# Side-chain swaps in a minibinder against a blue copper domain protein

The target is a blue (type 1) copper domain protein from Bacillota. The site addressed here is made mostly of loops, with a small contribution from strands, and it mixes nonpolar side chains with polar and charged ones.

Target sequence: MIPRPVPAAPTRMAPAPRRRSACRLAAVLAAASLLAAGCTPRSWGPRTLTVAMTPDFAFQPRELAVKPGETVRIVLINRDDRLPHELRSGGRLGPDLRLAPGERREWQWTAPAEPGAIVFWCGMPGHRKNGMAGRVVVRASP

The binder is a helical minibinder of 71 residues.

Starting sequence: MVDIPKIAKDKKVFALLSMIYKKLKENGADNLSEEVIEKIEKEIKEIKDKFGIELELTKEFLEKLIKFFDQ

At the start, binder helix 2 supplies most of the interface, lying against target Phe57 and two loop segments, Arg82 to Pro84 and Pro125 to Asn130. Each candidate carries one or two swaps made in the incumbent, the best design so far, and is judged against it. All structures and outcomes here come from computational prediction, and none has been measured.

1. Tyr21Lys/Gln71Tyr is predicted to impair binding. In the incumbent, Tyr21 on helix 2 rests against target Pro125, while Gln71, at the end of the chain, only grazes target Lys129. The candidate cannot be placed reliably on the target. Aromatic rings stack well on proline, so losing Tyr21 is a plausible cause, but the two swaps cannot be separated here.

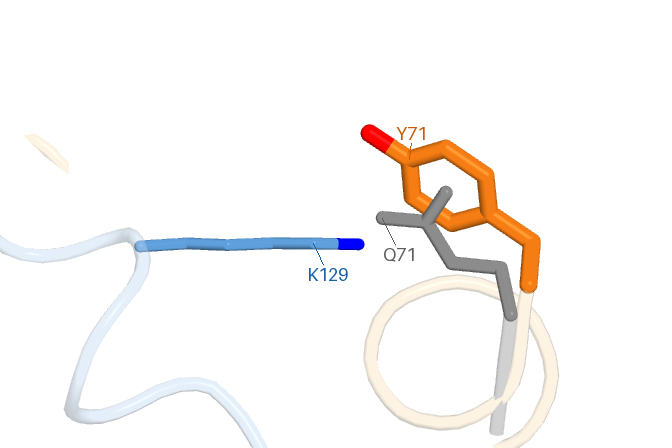
Gln71Tyr near target Lys129, overlaid on the incumbent's pose, with the old side chain gray, the new one orange and the target residue blue. Throughout, dashed lines are the polar contacts of just the one model drawn; some don't hold up in repeat predictions, and the text doesn't count them.

2. Phe69Gly is predicted to be harmful. Phe69 reaches from binder helix 4 to cover target Pro125 and Gly126, and without it no convincing complex forms. Glycine removes the whole side chain and also favors helices poorly, so the cost could lie in the contact, the fold or both.

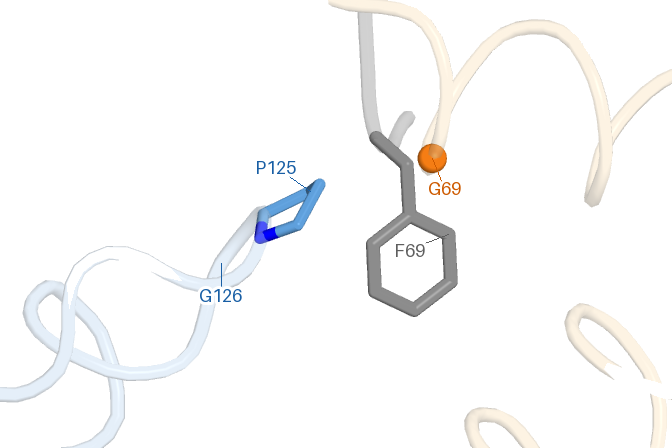
Phe69Gly beside target Pro125 and Gly126.

3. For Ser18Leu, the prediction is impaired binding. The small serine sits midway along helix 2, against target Leu83. Pairing one leucine with another might seem attractive, yet the candidate's position on the target becomes uncertain. Perhaps this spot cannot accommodate a bulky, wholly nonpolar side chain.

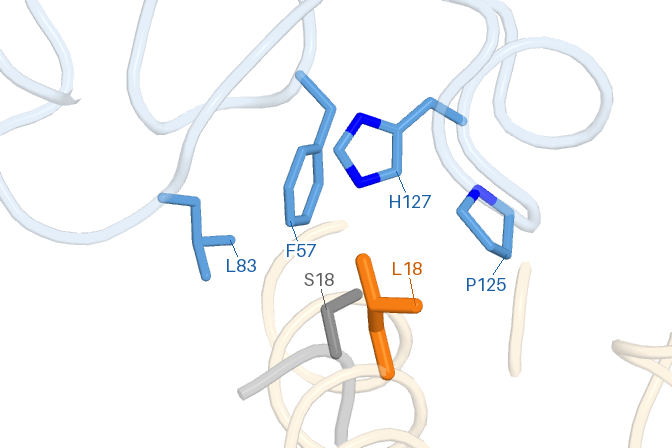
Ser18Leu among target Phe57, Leu83, Pro125 and His127.

4. Ala15Ser, also on helix 2, is predicted to be harmful. The alanine methyl group touches the ring of target Phe57, whereas the serine version finds no dependable binding arrangement. A hydroxyl is costly to bury without a hydrogen-bond partner, which may explain why so small a change matters.

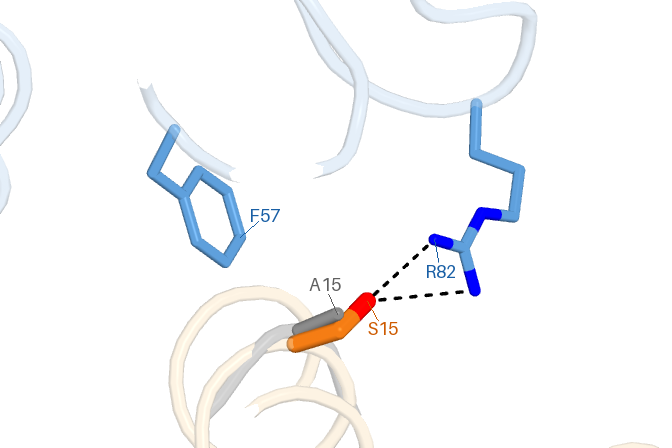
Ala15Ser with target Phe57 and Arg82.

5. Lys11Tyr is predicted to impair binding. Early in helix 2, the lysine hydrogen-bonds to target Asn130, including its backbone. With tyrosine there is no trustworthy complex to inspect. A rigid ring probably cannot place a donor where the flexible lysine puts its amino group.

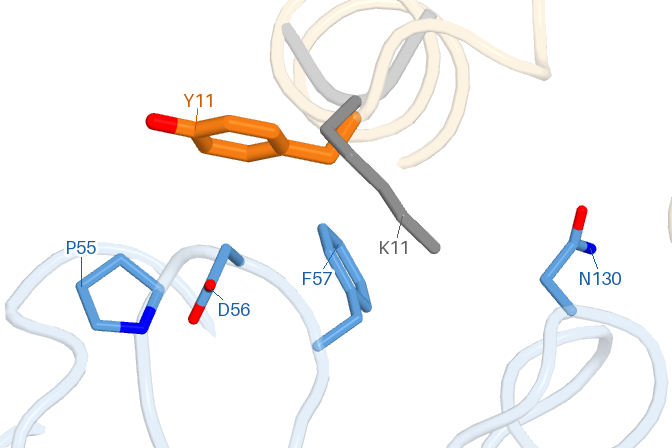
Lys11Tyr near target Pro55, Asp56, Phe57 and Asn130.

6. Phe14Glu comes out as harmful in the prediction. From helix 2, Phe14 spans target Phe57, Gly126, His127 and Asn130, linking two parts of the site. The glutamate candidate has no well-defined placement, presumably because a charge that prefers water replaces a broad packing surface. The starting design remains the incumbent.

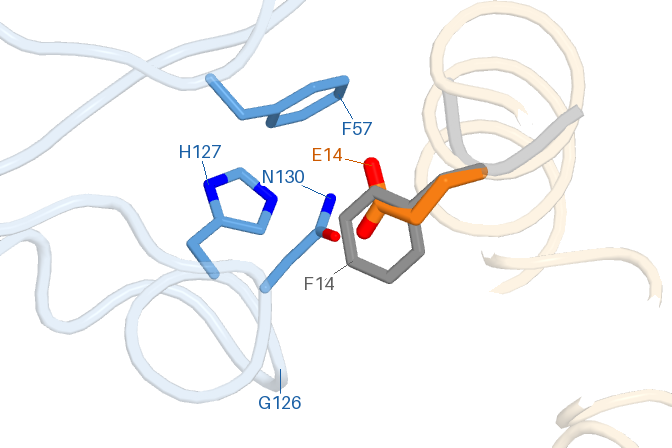
Phe14Glu, overlaid on the incumbent's pose, with target Phe57, Gly126, His127 and Asn130.

7. Lys22Leu is predicted to improve binding greatly. At this helix 2 position, both side chains lie against target Pro84, so the partner stays the same. Leucine likely suits the nonpolar proline ring better, offering a compact hydrocarbon surface with no charge to keep hydrated. The swap is carried forward.

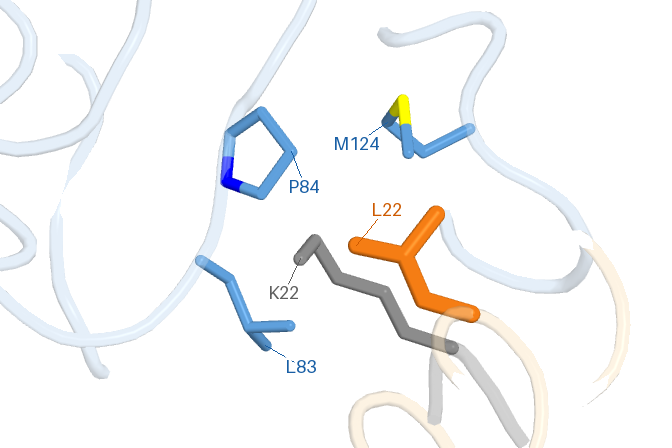
Lys22Leu beside target Leu83, Pro84 and Met124.

8. Lys11Asn/Phe69Val is predicted to be very harmful. The incumbent uses Lys11 to hydrogen-bond with target Asn130 and Phe69 to cover target Pro125 and Gly126, while the candidate cannot be positioned with confidence. Both replacements are shorter and may fail to reach their partners, though either could account for the loss.

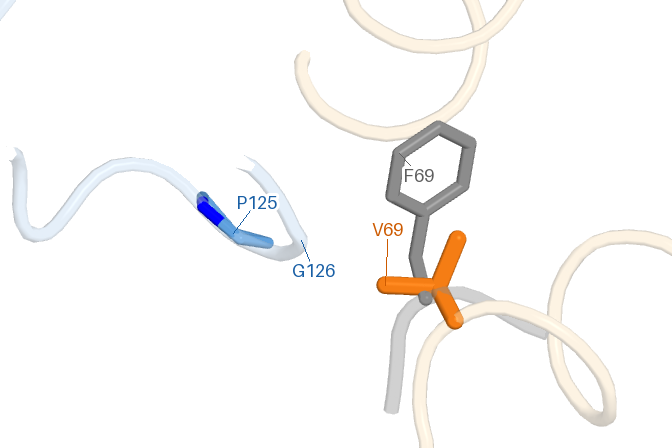
Phe69Val next to target Pro125 and Gly126.

9. Lys50Glu is predicted to be helpful. Lys50, on helix 3, has no lasting contact with the target, but glutamate forms a salt bridge with target Arg82, and binder Phe51 now leans on the same arginine. Trading a positive charge for a negative one near Arg82 is the likely benefit. This candidate becomes the incumbent.

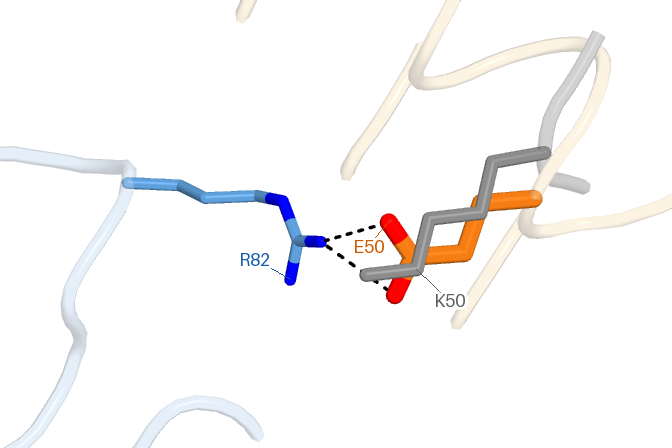
Lys50Glu with target Arg82.

10. Ser18Asn/Glu43Asp is predicted to improve binding. Where serine touched target Leu83, Asn18 hydrogen-bonds to target His127 and the backbone of Pro125. Position 43, on helix 3, makes no stable contact in either form, so Asn18 is the likelier contributor, although it is not tested alone. Elsewhere, the salt bridge to target Arg82 passes from binder Glu50 to Glu46, and binder Phe51 leaves that arginine. Binder Lys11 gains contact with target Phe57, while binder Phe14 loses target His127. Both swaps are kept.

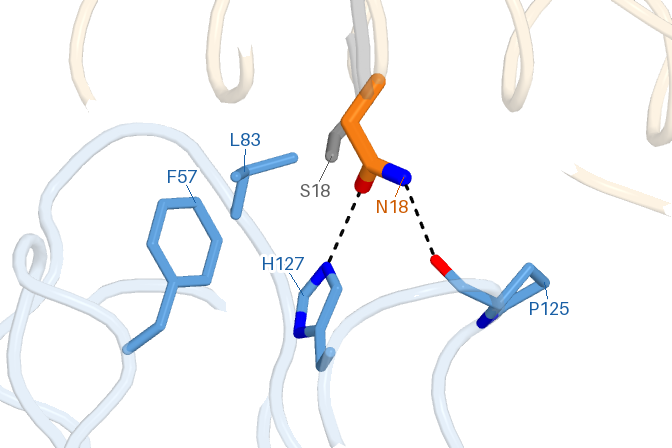
Ser18Asn among target Phe57, Leu83, Pro125 and His127.

11. Leu22Phe is predicted to impair binding severely. In the incumbent, Leu22 nestles among target Pro84, Met124 and Pro125. Phenylalanine keeps only Met124, and binder Lys11 also slips off target Phe57. Shape appears to count as well as hydrophobicity, with the larger, flat ring fitting poorly between the prolines.

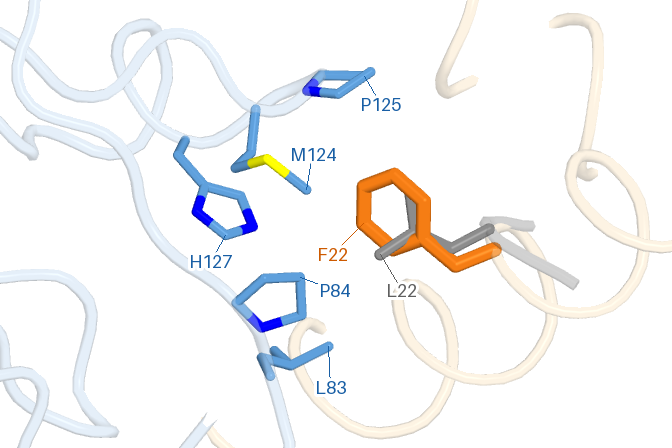
Leu22Phe with target Leu83, Pro84, Met124, Pro125 and His127.

12. With Tyr21Asn, the predicted effect is very harmful. The tyrosine ring lies on target Pro125, which asparagine hardly reaches. Binder Asn18 loses its hydrogen bond to that proline's backbone, and binder Leu22 loses target Met124. New contacts, including binder Phe14 with target His127, do not compensate. The ring may help seat this whole stretch of helix.

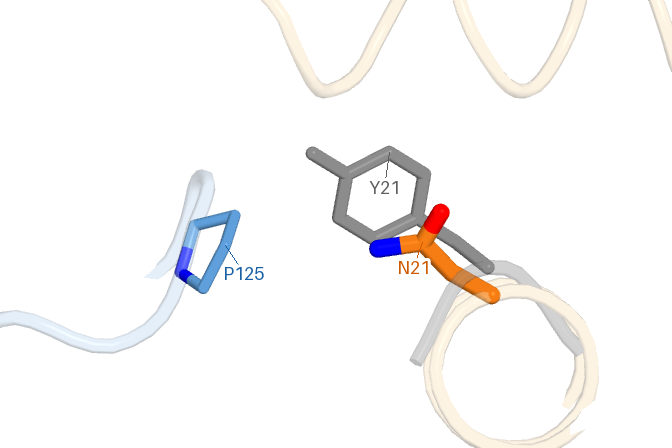
Tyr21Asn beside target Pro125.

13. Ala15Arg/Glu46Ile is predicted to impair binding greatly. Arginine retains alanine's contact with target Phe57, adds target Pro55 and Leu83, and forms salt bridges with target Asp80 and Asp81. However, Ile46 gives up the salt bridge to target Arg82, binder Lys23 comes close to that like charge, and binder Lys11 leaves target Phe57. These costs, perhaps with crowding at position 15, seem to outweigh the added contacts.

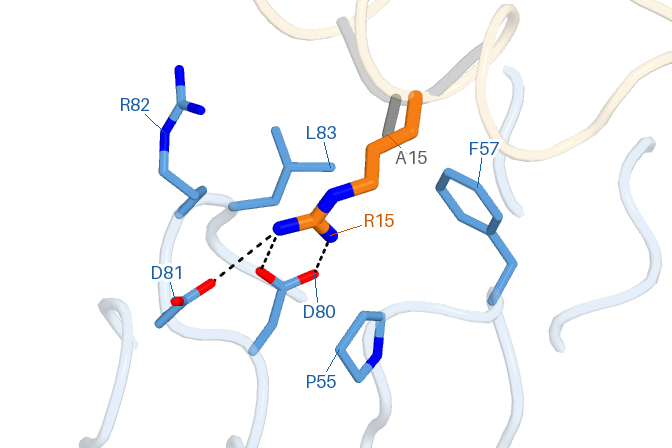
Ala15Arg among target Pro55, Phe57, Asp80, Asp81, Arg82 and Leu83.

14. Leu16Glu/Leu22Phe is predicted to be very harmful. In the incumbent, Leu16 on helix 2 only brushes target Arg82, while Leu22 engages target Pro84, Met124 and Pro125. No reliable complex emerges for the pair. Leu22Phe was already very damaging alone and may be explanation enough, leaving the effect of the glutamate unknown.

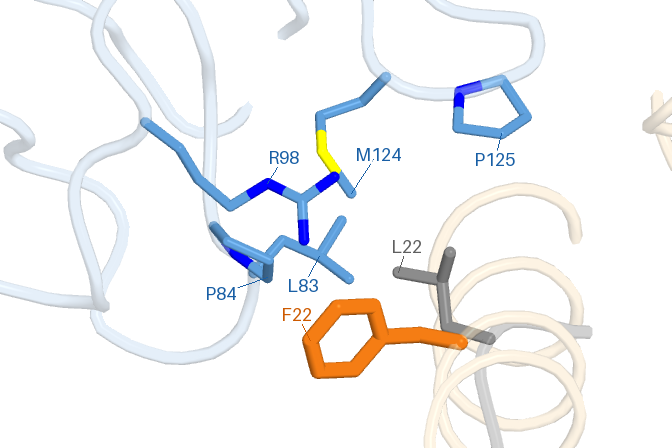
Leu22Phe near target Leu83, Pro84, Arg98, Met124 and Pro125.

15. For Asn18Asp/Gln71Trp, binding is predicted to be strongly impaired. Asp18 still hydrogen-bonds to target His127 and touches target Leu83, but loses the bond to the Pro125 backbone, as expected when a carboxylate replaces an amide donor. Trp71 drops the backbone hydrogen bond that Gln71 made with target Lys129, and binder Lys11 loses its bond to the backbone of target Asn130. Either swap could be responsible.

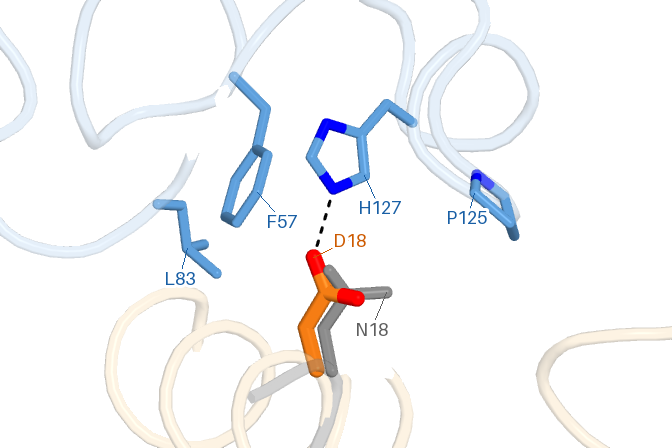
Asn18Asp with target Phe57, Leu83, Pro125 and His127.

16. Leu16Gln/Gln71Trp is predicted to be highly harmful. Position 16 stays in glancing contact with target Arg82. Trp71 lies against target Lys129 in place of the backbone hydrogen bond, and the salt bridge from binder Glu46 to target Arg82 disappears. Gln71Trp has now featured in two large setbacks, which casts suspicion on it without isolating it.

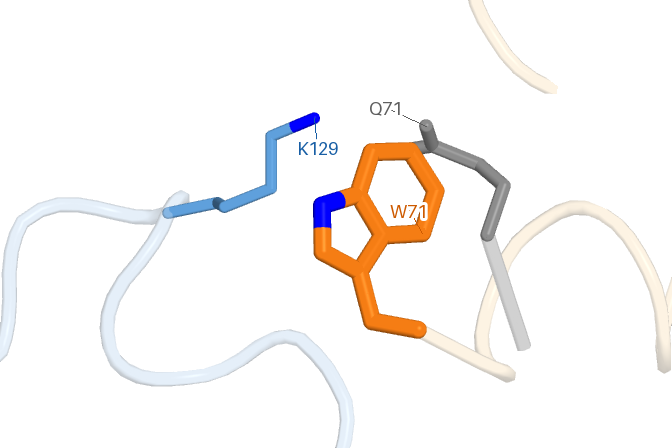
Gln71Trp beside target Lys129.

17. Asn18Asp/Tyr21Ser is predicted to impair binding sharply. In the incumbent, both residues hold target Pro125, Asn18 by a hydrogen bond to its backbone and Tyr21 by packing. The candidate has no credible placement. Removing the donor and the ring together probably releases this loop, though each swap's share is unclear.

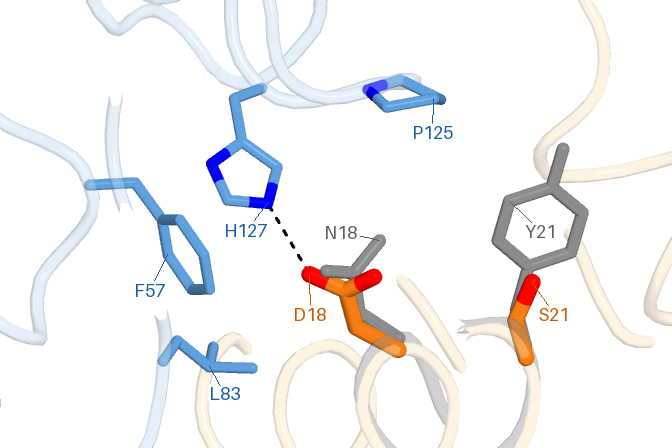
Asn18Asp/Tyr21Ser with target Phe57, Leu83, Pro125 and His127.

18. Glu46Ile alone is predicted to be harmful. The salt bridge to target Arg82 goes, and isoleucine makes no persistent contact in return, supporting a role for an acid on helix 3. The setback is smaller than in candidate 13, which suggests that Ala15Arg added damage there despite its extra contacts.

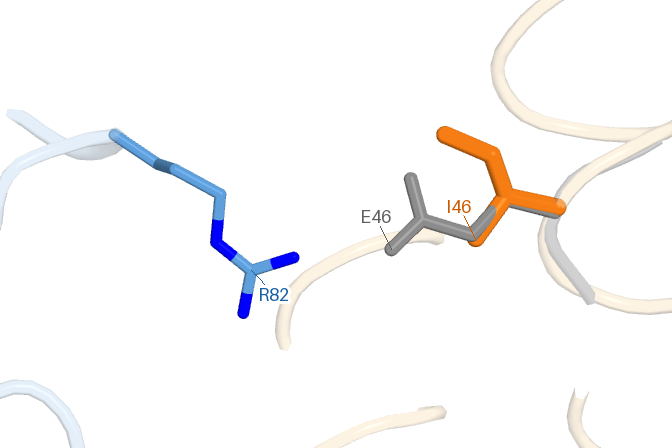
Glu46Ile near target Arg82.

19. Lys11Leu/Met19Asp is predicted to impair binding. Leu11 touches target Phe57 and Asn130 but cannot reproduce lysine's hydrogen bonds to the backbones of target Asp56 and Asn130. On helix 2, Asp19 contacts target Arg82 and Leu83 as methionine did, without gaining a salt bridge, and binder Leu16 settles against that arginine. The lost hydrogen bonds or a charge beside Leu83 could explain the result.

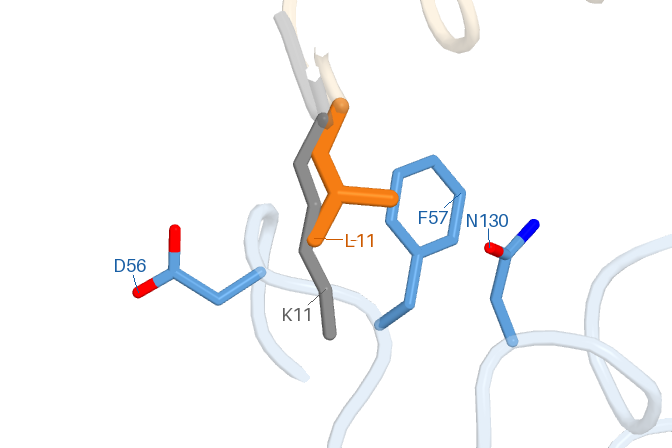
Lys11Leu with target Asp56, Phe57 and Asn130.

The best design overall is candidate 10, which carries Ser18Asn/Lys22Leu/Glu43Asp/Lys50Glu relative to the start. It is predicted to bind far better than the starting design, and its interface is modelled with confidence.

Final sequence: MVDIPKIAKDKKVFALLNMIYLKLKENGADNLSEEVIEKIEKDIKEIKDEFGIELELTKEFLEKLIKFFDQ

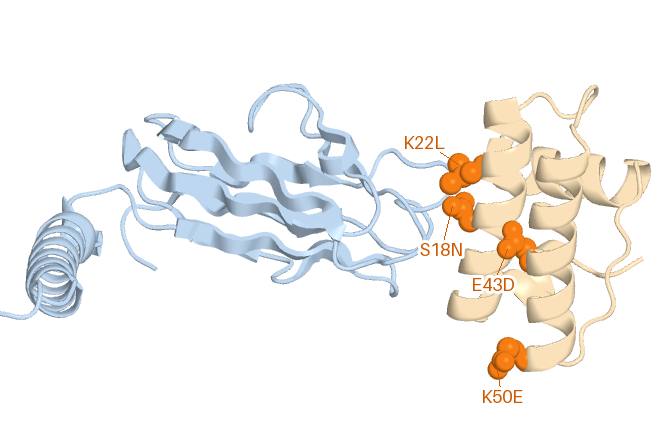
The final complex, with the target pale blue, the binder pale orange and the side chains that differ from the start as orange spheres.

Against this target, the predictions favor a helix with closely fitted nonpolar side chains. Binder position 14 suits an aromatic ring over target Phe57 and Gly126, and position 15 a small alanine against the same phenylalanine. Position 21 suits a tyrosine on target Pro125, and position 22 a leucine among target Pro84, Met124 and Pro125. Binder Met19 lies on target Arg82 and Leu83, though it is never changed alone. Binder Phe69 seems worth keeping, even though it is not among the final contacts.

Around that core, the predictions favor well-placed polar groups: binder Lys11 for the backbones of target Asp56 and Asn130, probably an amide at position 18 for target Pro125 and His127, and an acid on helix 3 facing target Arg82. The final model also pairs binder Gln71 with target Lys129, and binder Glu26 with target Arg98 in a salt bridge that no swap tests. The predictions argue against adding polarity at binder positions 14 and 15, placing leucine at 18, using lysine or phenylalanine at 22, stripping the ring from 21 or 69, and giving up Lys11 or Glu46.